# Side-chain replacements in a minibinder against a carboxymuconolactone decarboxylase family protein

A surface that mixes hydrocarbon with charge poses a chemical problem: a binder must cover the nonpolar patches without stranding the neighbouring polar groups away from water. The site on this target, a carboxymuconolactone decarboxylase family protein from Clostridia, was such a surface. Its helices displayed methionine, valine and leucine among glutamate, arginine and asparagine.

Target sequence: MQEVAERDREFYEAVAKVMELANAPGALDAKTKTLISLALDACLGSERGVMVLANRARELGATDQEINEVLRLVYSVSGSRPLIMGNIAFPKKG

Starting binder, 63 residues with three helices: SKMSRQDYIDFIAASAAAILYYEEKGEYDPEPIAKLSAKIKEKLQSYSDEELRELFVEYAALE

Backbone model:
């Protein structure tokens, strides 16, 4: 993002404000917002996004059951590929 | 509807801990990541508000 800030400061500031607004306290609590973003990134195929968001959701108190329910919705809307993308949201058996 | 300083710190620490652990270990494990996140939060207490906002934007862009 720093390269965007250097070549297009106006657009960087606009993007930063959108990110701040999306993550600011509001009608949905931070856990709920994070779980919604997890579902969106699973559907978009962002493996890193799913992993990072699953971690942040757990730091906000999300349970394995809550994450599994999100992935049930992901399957019902978007099929098996984003459900399987959701596998990174859980630790692997060592 | 405005992010607090603690909101920036919590977001950054959780994201950085997950990415650093995954890069080193090749897997996601919430327990050691939470410990690393707590250590990063302590370090971030000394950062300026401008530094925290820049880090937040960098990590938010990686999601």
């Amino acid at each position: 993002m720093q390269e965007v800030a250097e070549r297009d400061r106006e657009f960087y500031e606009a993007v930063a404000k959108v990110m701040e607004l999306a993550n600011a306290p509001g009608a949905l609590d931070a856990k709920t917002k994070t779980l919604i973003s997890l579902a969106l990134d699973a559907c978009l195929g962002s493996e890193r996004g799913v992993m990072v968001l699953a971690n942040r959701a757990r730091e906000l108190g999300a349970t394995d059951q809550e994450i599994n329910e999100v992935l049930r919705l992901v399957y019902s809307v978007s099929g098996s590929r984003p459900l399987i993308m959701g596998n990174i949201a859980f630790p692997k058996k060592g | 509807s405005k992010m607090s300083r603690q909101d920036y710190i919590d977001f950054i620490a959780a994201s950085a801990a997950a990415i650093l652990y995954y890069e080193e270990k090749g897997e996601y494990d919430p327990e050691p990541i939470a410990k690393l996140s707590a250590k990063i939060k302590e370090k971030l207490q000394s950062y300026s508000d401008e530094e925290l906002r820049e880090l937040f934007v960098e990590y938010a862009a990686l999601e």

Every structure and every statement about binding below came from computation, not measurement.

In the starting model, the binder's first helix lay against target V52, N55 and R56, and the following loop placed Y28 near target M51 and R58. The second helix reached target E59 and P91, while the third covered target M19 and paired binder R53 with target E13 and E20. Each mutant was compared with the parent, meaning the best design up to that point, and replacements were carried forward only when a mutant became the new parent.

## A to I at position 60

With I in place of A at position 60, binding was expected to be on par with the parent's. Either side chain rested against target M19 from the third helix. The extra hydrocarbon apparently fitted but found no new partner, and alanine stayed.

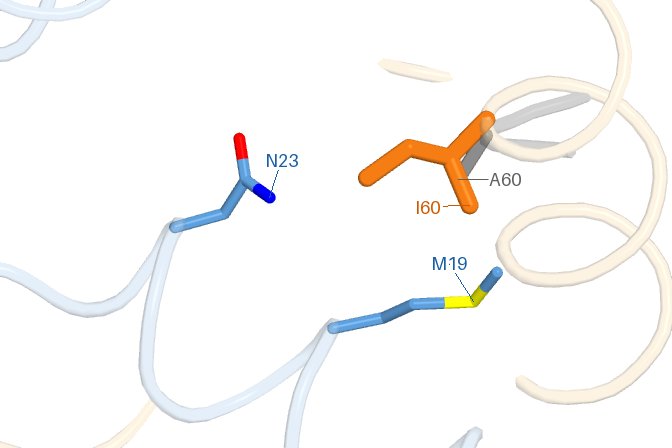
A to I at position 60 beside target M19 and N23, with the old side chain gray, the new one orange and target residues blue. Each close-up shows one of several predicted models, with close polar atoms joined by dashes; the text counts only contacts that most of the models share.

## I to S at position 33, K to N at 41 and E to I at 58

Replacing I with S at position 33, K with N at 41 and E with I at 58 was predicted to improve binding, and this mutant became the parent. In the second helix, I33 had grazed target N55 and E59, and K41 had grazed target E59. Serine still brushed target N55, while asparagine made no lasting contact. In the third helix, E58 had rested on target M1 and hydrogen-bonded to the backbone of target M1 and Q2, all of which isoleucine gave up.

Elsewhere, binder Y28 gained a hydrogen bond to target N55 but stopped packing against target R58, F90 and P91. Binder A14 met target E59, and binder D29 met target P91. The benefit may have come from this resettling, but it could not be assigned to any one replacement.

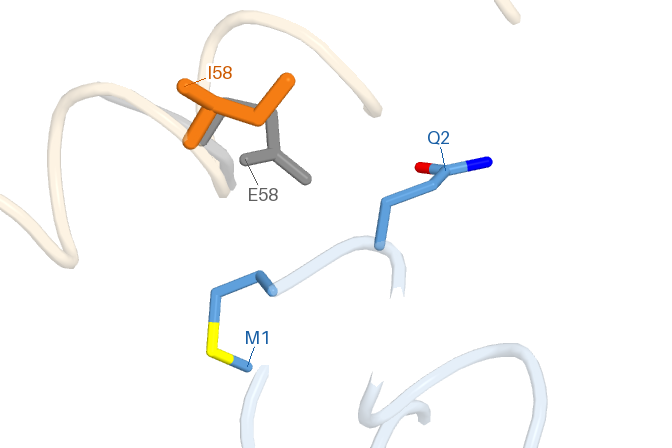
E to I at position 58, with target M1 and Q2.

## S to I at position 37

In the model, S to I at position 37 moved binding sharply downward. This second-helix serine had hydrogen-bonded to target E59, whereas isoleucine could only lean against it. Binder A14 and Y28 also lost their hydrogen bonds to target N55, and new contacts from binder S15 and P30 did not compensate. The target's carboxylate probably favored a small hydroxyl partner over bulky hydrocarbon.

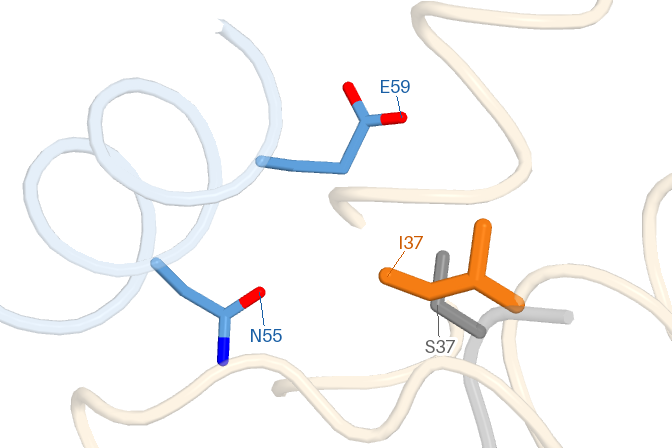
S to I at position 37, with target N55 and E59.

## A to G at position 18

Modelling suggested that, with A to G at position 18, the binder lost much of its affinity. The alanine methyl, on the first helix, had fitted against target M51 and N55, which glycine scarcely reached. Glycine also makes a helix more costly to form, so both packing and backbone stability may have suffered.

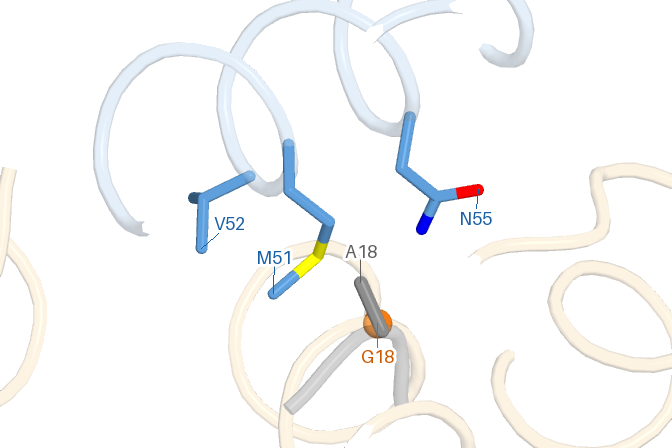
A to G at position 18, with target M51, V52 and N55.

## I to V at position 19

Following I to V at position 19, predicted binding was essentially unaltered, and the parent was kept. Isoleucine, on the first helix, had lain against target R48 and V52, while the shorter valine only skimmed target M51 and V52. Close packing by the extra carbon therefore seemed dispensable.

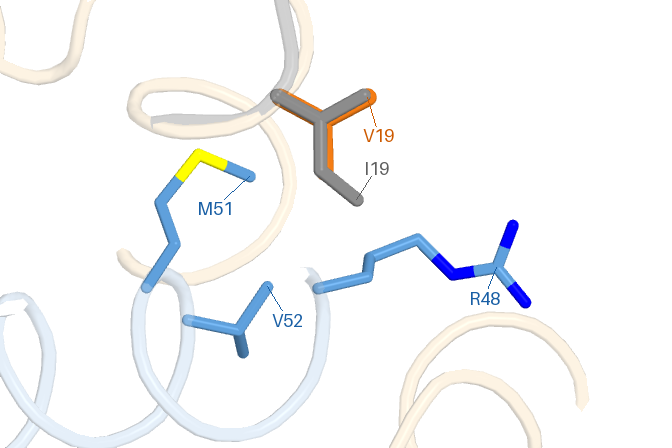
I to V at position 19, with target R48, M51 and V52.

## Y to R at position 28

With Y to R at position 28, computed binding was severely impaired. The loop tyrosine had nestled against target M51, N55 and A89 and hydrogen-bonded to target N55 and R58. The mutant could not be placed reliably, so its contacts were unknown. A flexible cation was plausibly a poor substitute for a flat ring, especially near a target arginine.

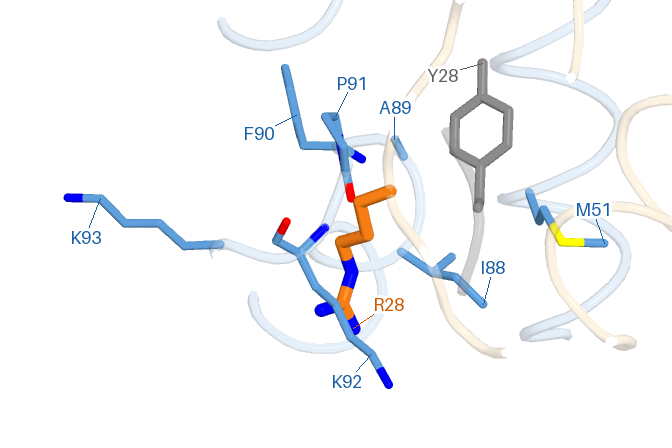
Y to R at position 28, overlaid on the parent's pose, with target M51 and I88 through K93.

## G to E at position 26

For the mutant with G to E at position 26, binding was expected to be far weaker than the parent's. The loop glycine had only brushed target K92, glutamate found no stable partner, and binder D29 left target P91. These small changes did not explain the loss. Glycine may have allowed a backbone turn that glutamate adopted less readily.

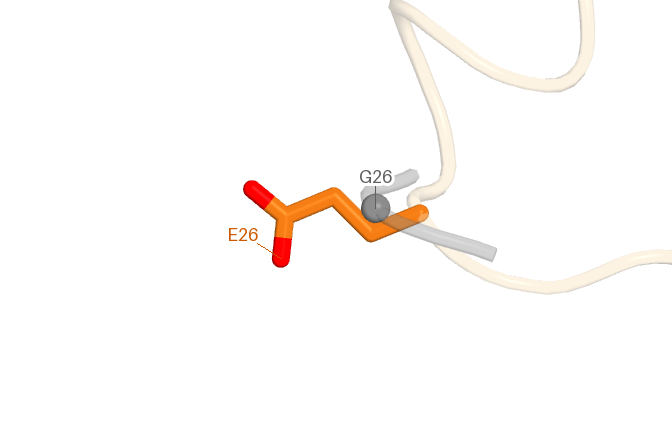
G to E at position 26, with no target residue near enough to be drawn.

## Y to G at position 28

Replacing Y with G at position 28 was predicted to compromise binding badly. No dependable arrangement of the complex emerged. Glycine had neither the ring that covered target M51 and A89 nor a side chain able to hydrogen-bond, so the loop had probably lost an anchor.

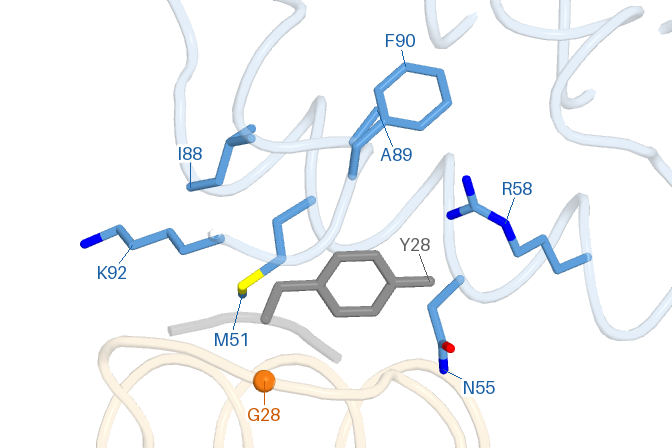
Y to G at position 28, overlaid on the parent's pose, with target residues including M51, N55, R58 and A89.

## E to S at position 63

According to the model, E to S at position 63 moved binding upward, and this mutant became the parent. The terminal glutamate had formed a salt bridge with target R56, touched target L53 and made a backbone hydrogen bond to target S46, but it also lay near the negative charge of target D41. Serine hydrogen-bonded to target R56 and settled against target V52. Relief of repulsion probably outweighed the lost salt bridge. Binder D29 again left target P91, which suggested that this contact was not essential.

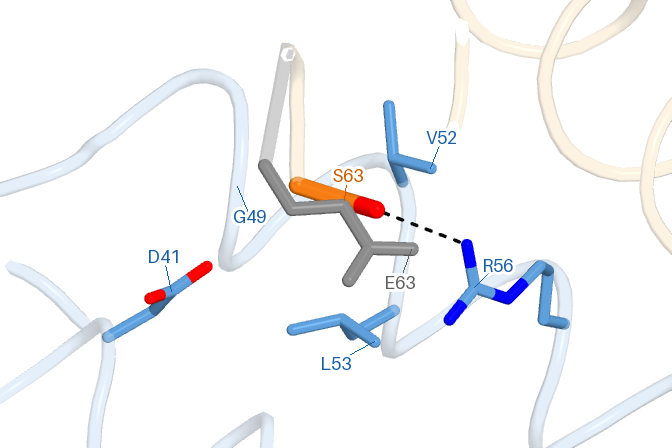
E to S at position 63, with target D41, V52, L53 and R56.

## F to Y at position 11, Y to F at 28 and V to A at 57

Modelling indicated that F to Y at position 11, Y to F at 28 and V to A at 57 together cost the binder much of its affinity. In the parent, binder F11 lay against target N23 and R56, binder Y28 hydrogen-bonded to target N55 and R58, and binder V57 sat among target M1, Y12, A16 and M19. The mutant had no trustworthy placement. The added hydroxyl, the removed hydroxyl and the shortened side chain could each have contributed.

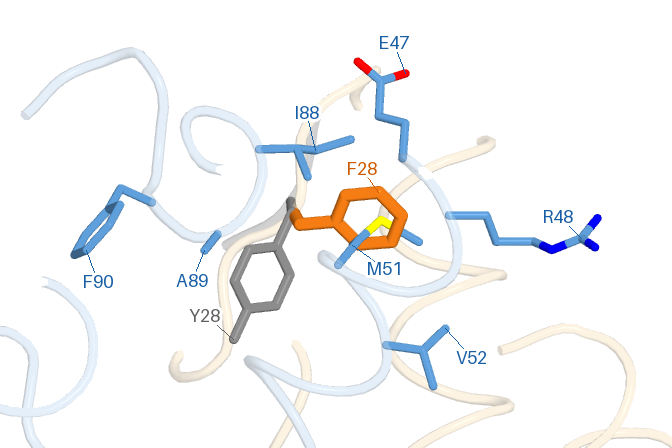
Y to F at position 28, overlaid on the parent's pose, with target residues including M51, I88 and A89.

## I to V at position 58

After I to V at position 58, computed binding was about the same, and isoleucine stayed. It had made only glancing contact with target Q2, and valine made none that persisted. Position 58 appeared to lie at the margin of the interface.

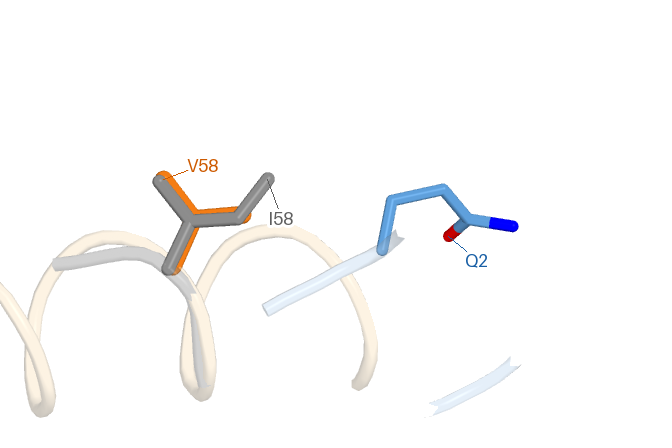
I to V at position 58, with target Q2.

## A to L at position 14, A to E at 18 and Y to I at 22

With A to L at position 14, A to E at 18 and Y to I at 22, predicted binding was greatly impaired. Along the parent's first helix, A14 made a backbone hydrogen bond to target N55 and fitted against target R56 and E59, A18 touched target N55, and Y22 touched target M51. The mutant's position on the target was uncertain. Larger side chains at the alanine sites may have held the helix away, although no replacement was tested alone.

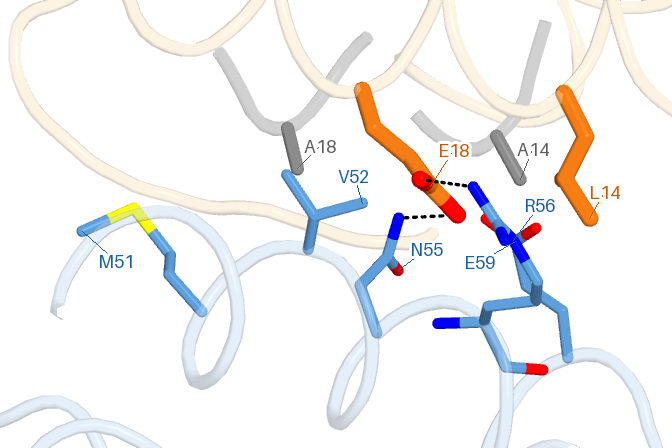
A to E at position 18 and A to L at 14, with target M51, V52, N55, R56 and E59.

## I to D at position 19

For I to D at position 19, the expectation was much weaker binding than the parent's. Aspartate exchanged packing against target V52 for a salt bridge with target R48. Binder Y28 picked up target E47, R48 and I88, while binder A14 and A18 lost their hold on target N55. Since valine had been tolerated, the likely fault was the charge, which may have pulled the helix out of place.

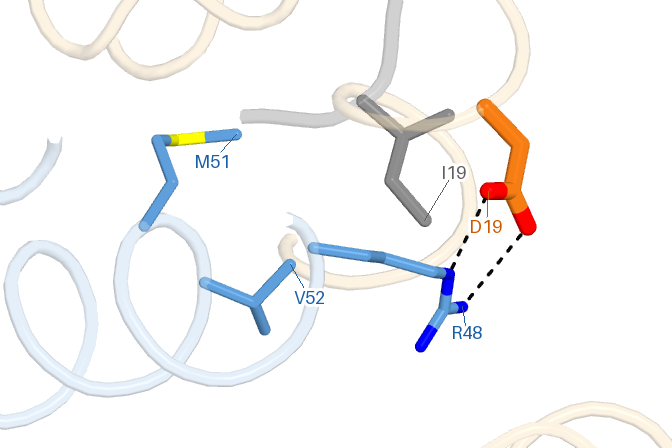
I to D at position 19, with target R48, M51 and V52.

## Y to F at position 28

Replacing Y with F at position 28, this time alone, was predicted to compromise binding. Phenylalanine preserved the packing against target M51, N55 and A89 but lost the hydrogen bonds to target N55 and R58. The decline was clear, though milder than with arginine or glycine, implying that ring and hydroxyl each contributed.

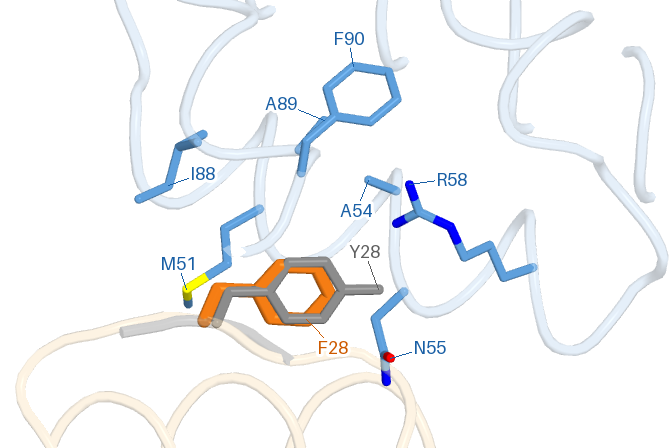
Y to F at position 28, with target residues including M51, N55, R58 and A89.

## F to L at position 56

In the model, F to L at position 56 sent binding steeply downward. The third-helix phenylalanine had spread over target M19, E20 and N23, and the leucine mutant could not be positioned with confidence. Hydrophobicity alone seemed insufficient where a broad, flat ring had been.

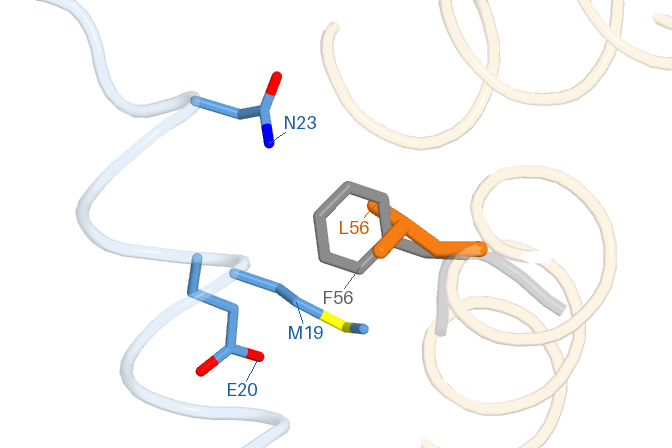
F to L at position 56, overlaid on the parent's pose, with target M19, E20 and N23.

## Y to E at position 28

Modelling pointed to a large loss of affinity upon Y to E at position 28. Glutamate abandoned tyrosine's contacts with target M51, N55, R58 and A89 and merely grazed target K93. Binder A14 and P30 lost contacts too. An acid could in principle have paired with target R58, but the loop apparently needed the ring to stay seated.

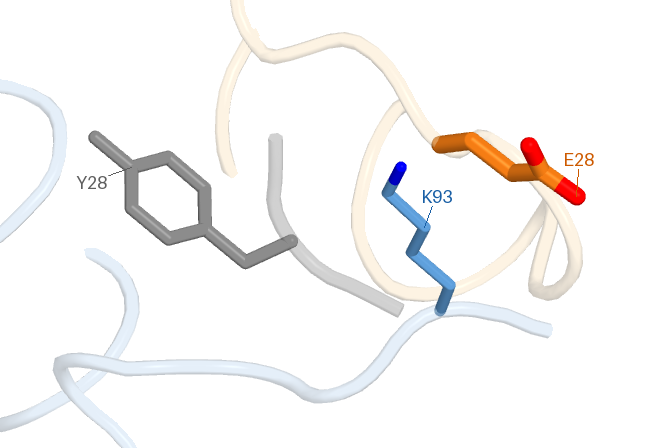
Y to E at position 28, with the parent overlaid on the mutant's pose near target K93.

## P to S at position 30

Following P to S at position 30, predicted binding was greatly reduced. Proline, in the second helix, had pressed against target R58 and P91, whereas serine made no sustained contact. Binder Y28 gained target P91 but lost target M51 and its hydrogen bond to target R58. The rigid proline probably both supplied packing and helped to position the tyrosine.

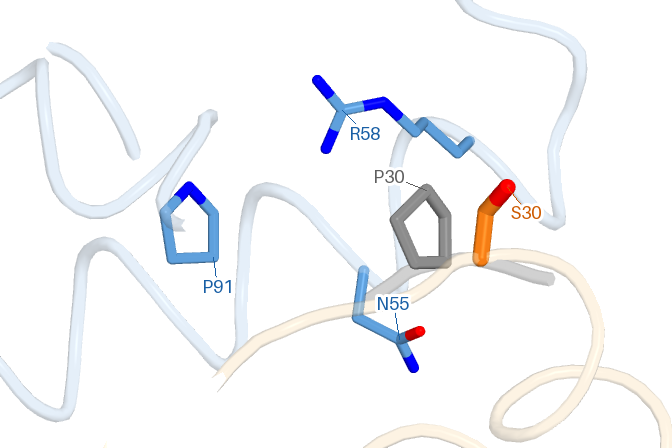
P to S at position 30, with target N55, R58 and P91.

## A to D at position 14, P to S at 30 and S to Q at 63

With A to D at position 14, P to S at 30 and S to Q at 63, modelled binding was heavily impaired. Aspartate brought a like charge near target E59, and serine again lost proline's contacts. Glutamine kept a hydrogen bond to target R56 and touched target L53 instead of V52. The hydrogen bonds from binder Y28 to target R58 and binder S37 to target E59 disappeared. Because P to S had been very damaging alone, any added cost of the other replacements remained uncertain.

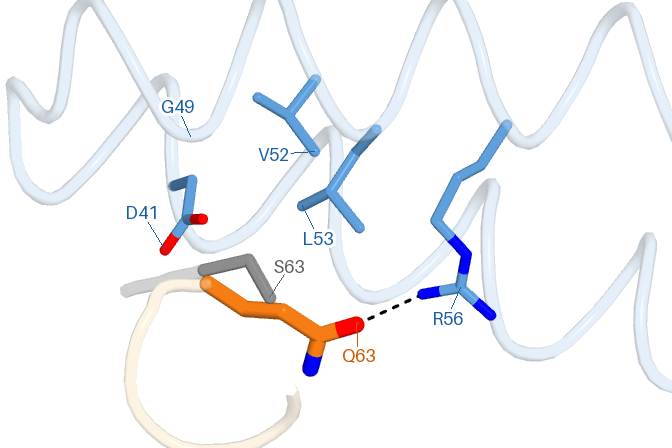
S to Q at position 63, with target D41, V52, L53 and R56.

## D to L at position 29

With L in place of D at position 29, binding was expected to be far weaker than the parent's. The loop aspartate had lightly touched target P91, and leucine lightly touched target N55 and P91, so the contacts offered no explanation. Aspartate often caps the start of a helix and may have done so here.

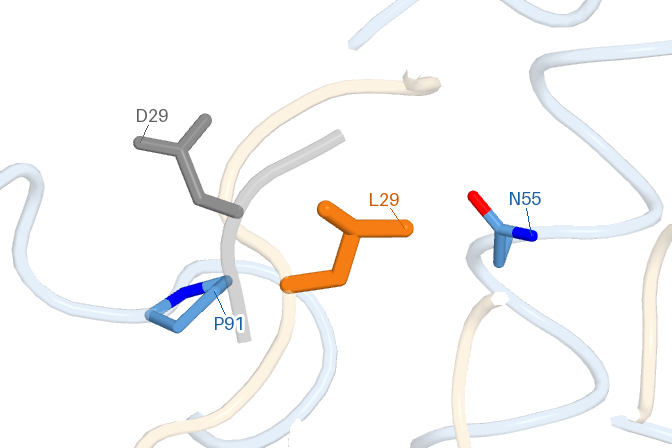
D to L at position 29, with target N55 and P91.

## What this target wants from a binder

The best design overall carried I to S at position 33, K to N at 41, E to I at 58 and E to S at 63. Its interface was modelled with confidence, and it was predicted to bind better than the starting design.

Final sequence: SKMSRQDYIDFIAASAAAILYYEEKGEYDPEPSAKLSAKINEKLQSYSDEELRELFVIYAALS

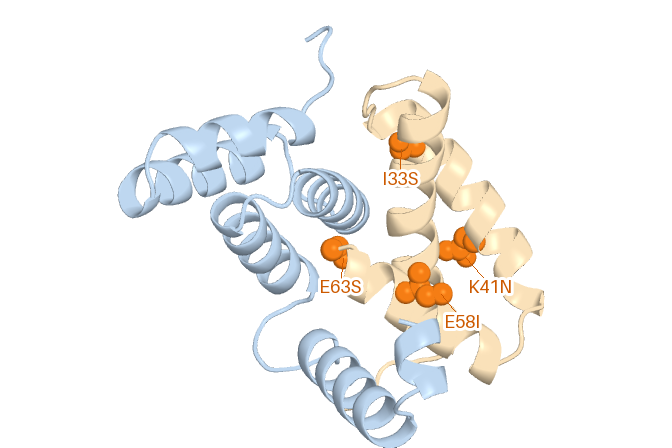
The final complex, with the target pale blue, the binder pale orange and side chains that differ from the start as orange spheres.

The predictions favored tyrosine at binder position 28, where it covered target M51 and A89 and hydrogen-bonded to target N55 and R58. Around it they favored binder G26, D29 and P30, probably in part for the shape of the loop. Elsewhere they preferred phenylalanine at 56 over target M19, E20 and N23, alanine at 18 against target N55, and isoleucine or valine at 19 near target V52. Small hydroxyl side chains suited the charged patches, with serine at 37 facing target E59 and serine at 63 facing target R56.

Binder F11, A14, Y22 and V57 also formed the interface but were replaced only in combinations, and binder M3, Y8 and R53 were never varied, so their individual requirements remained open. Positions 58 and 60 tolerated the nonpolar exchanges tried.

The predictions disfavored removing the ring at 28 or 56, putting glycine at 18, and replacing the hydroxyl at 37 with hydrocarbon. They also disfavored an acid at 19 or 63, even though each formed a salt bridge: on this mixed surface, a charge apparently had to suit all of its neighbours.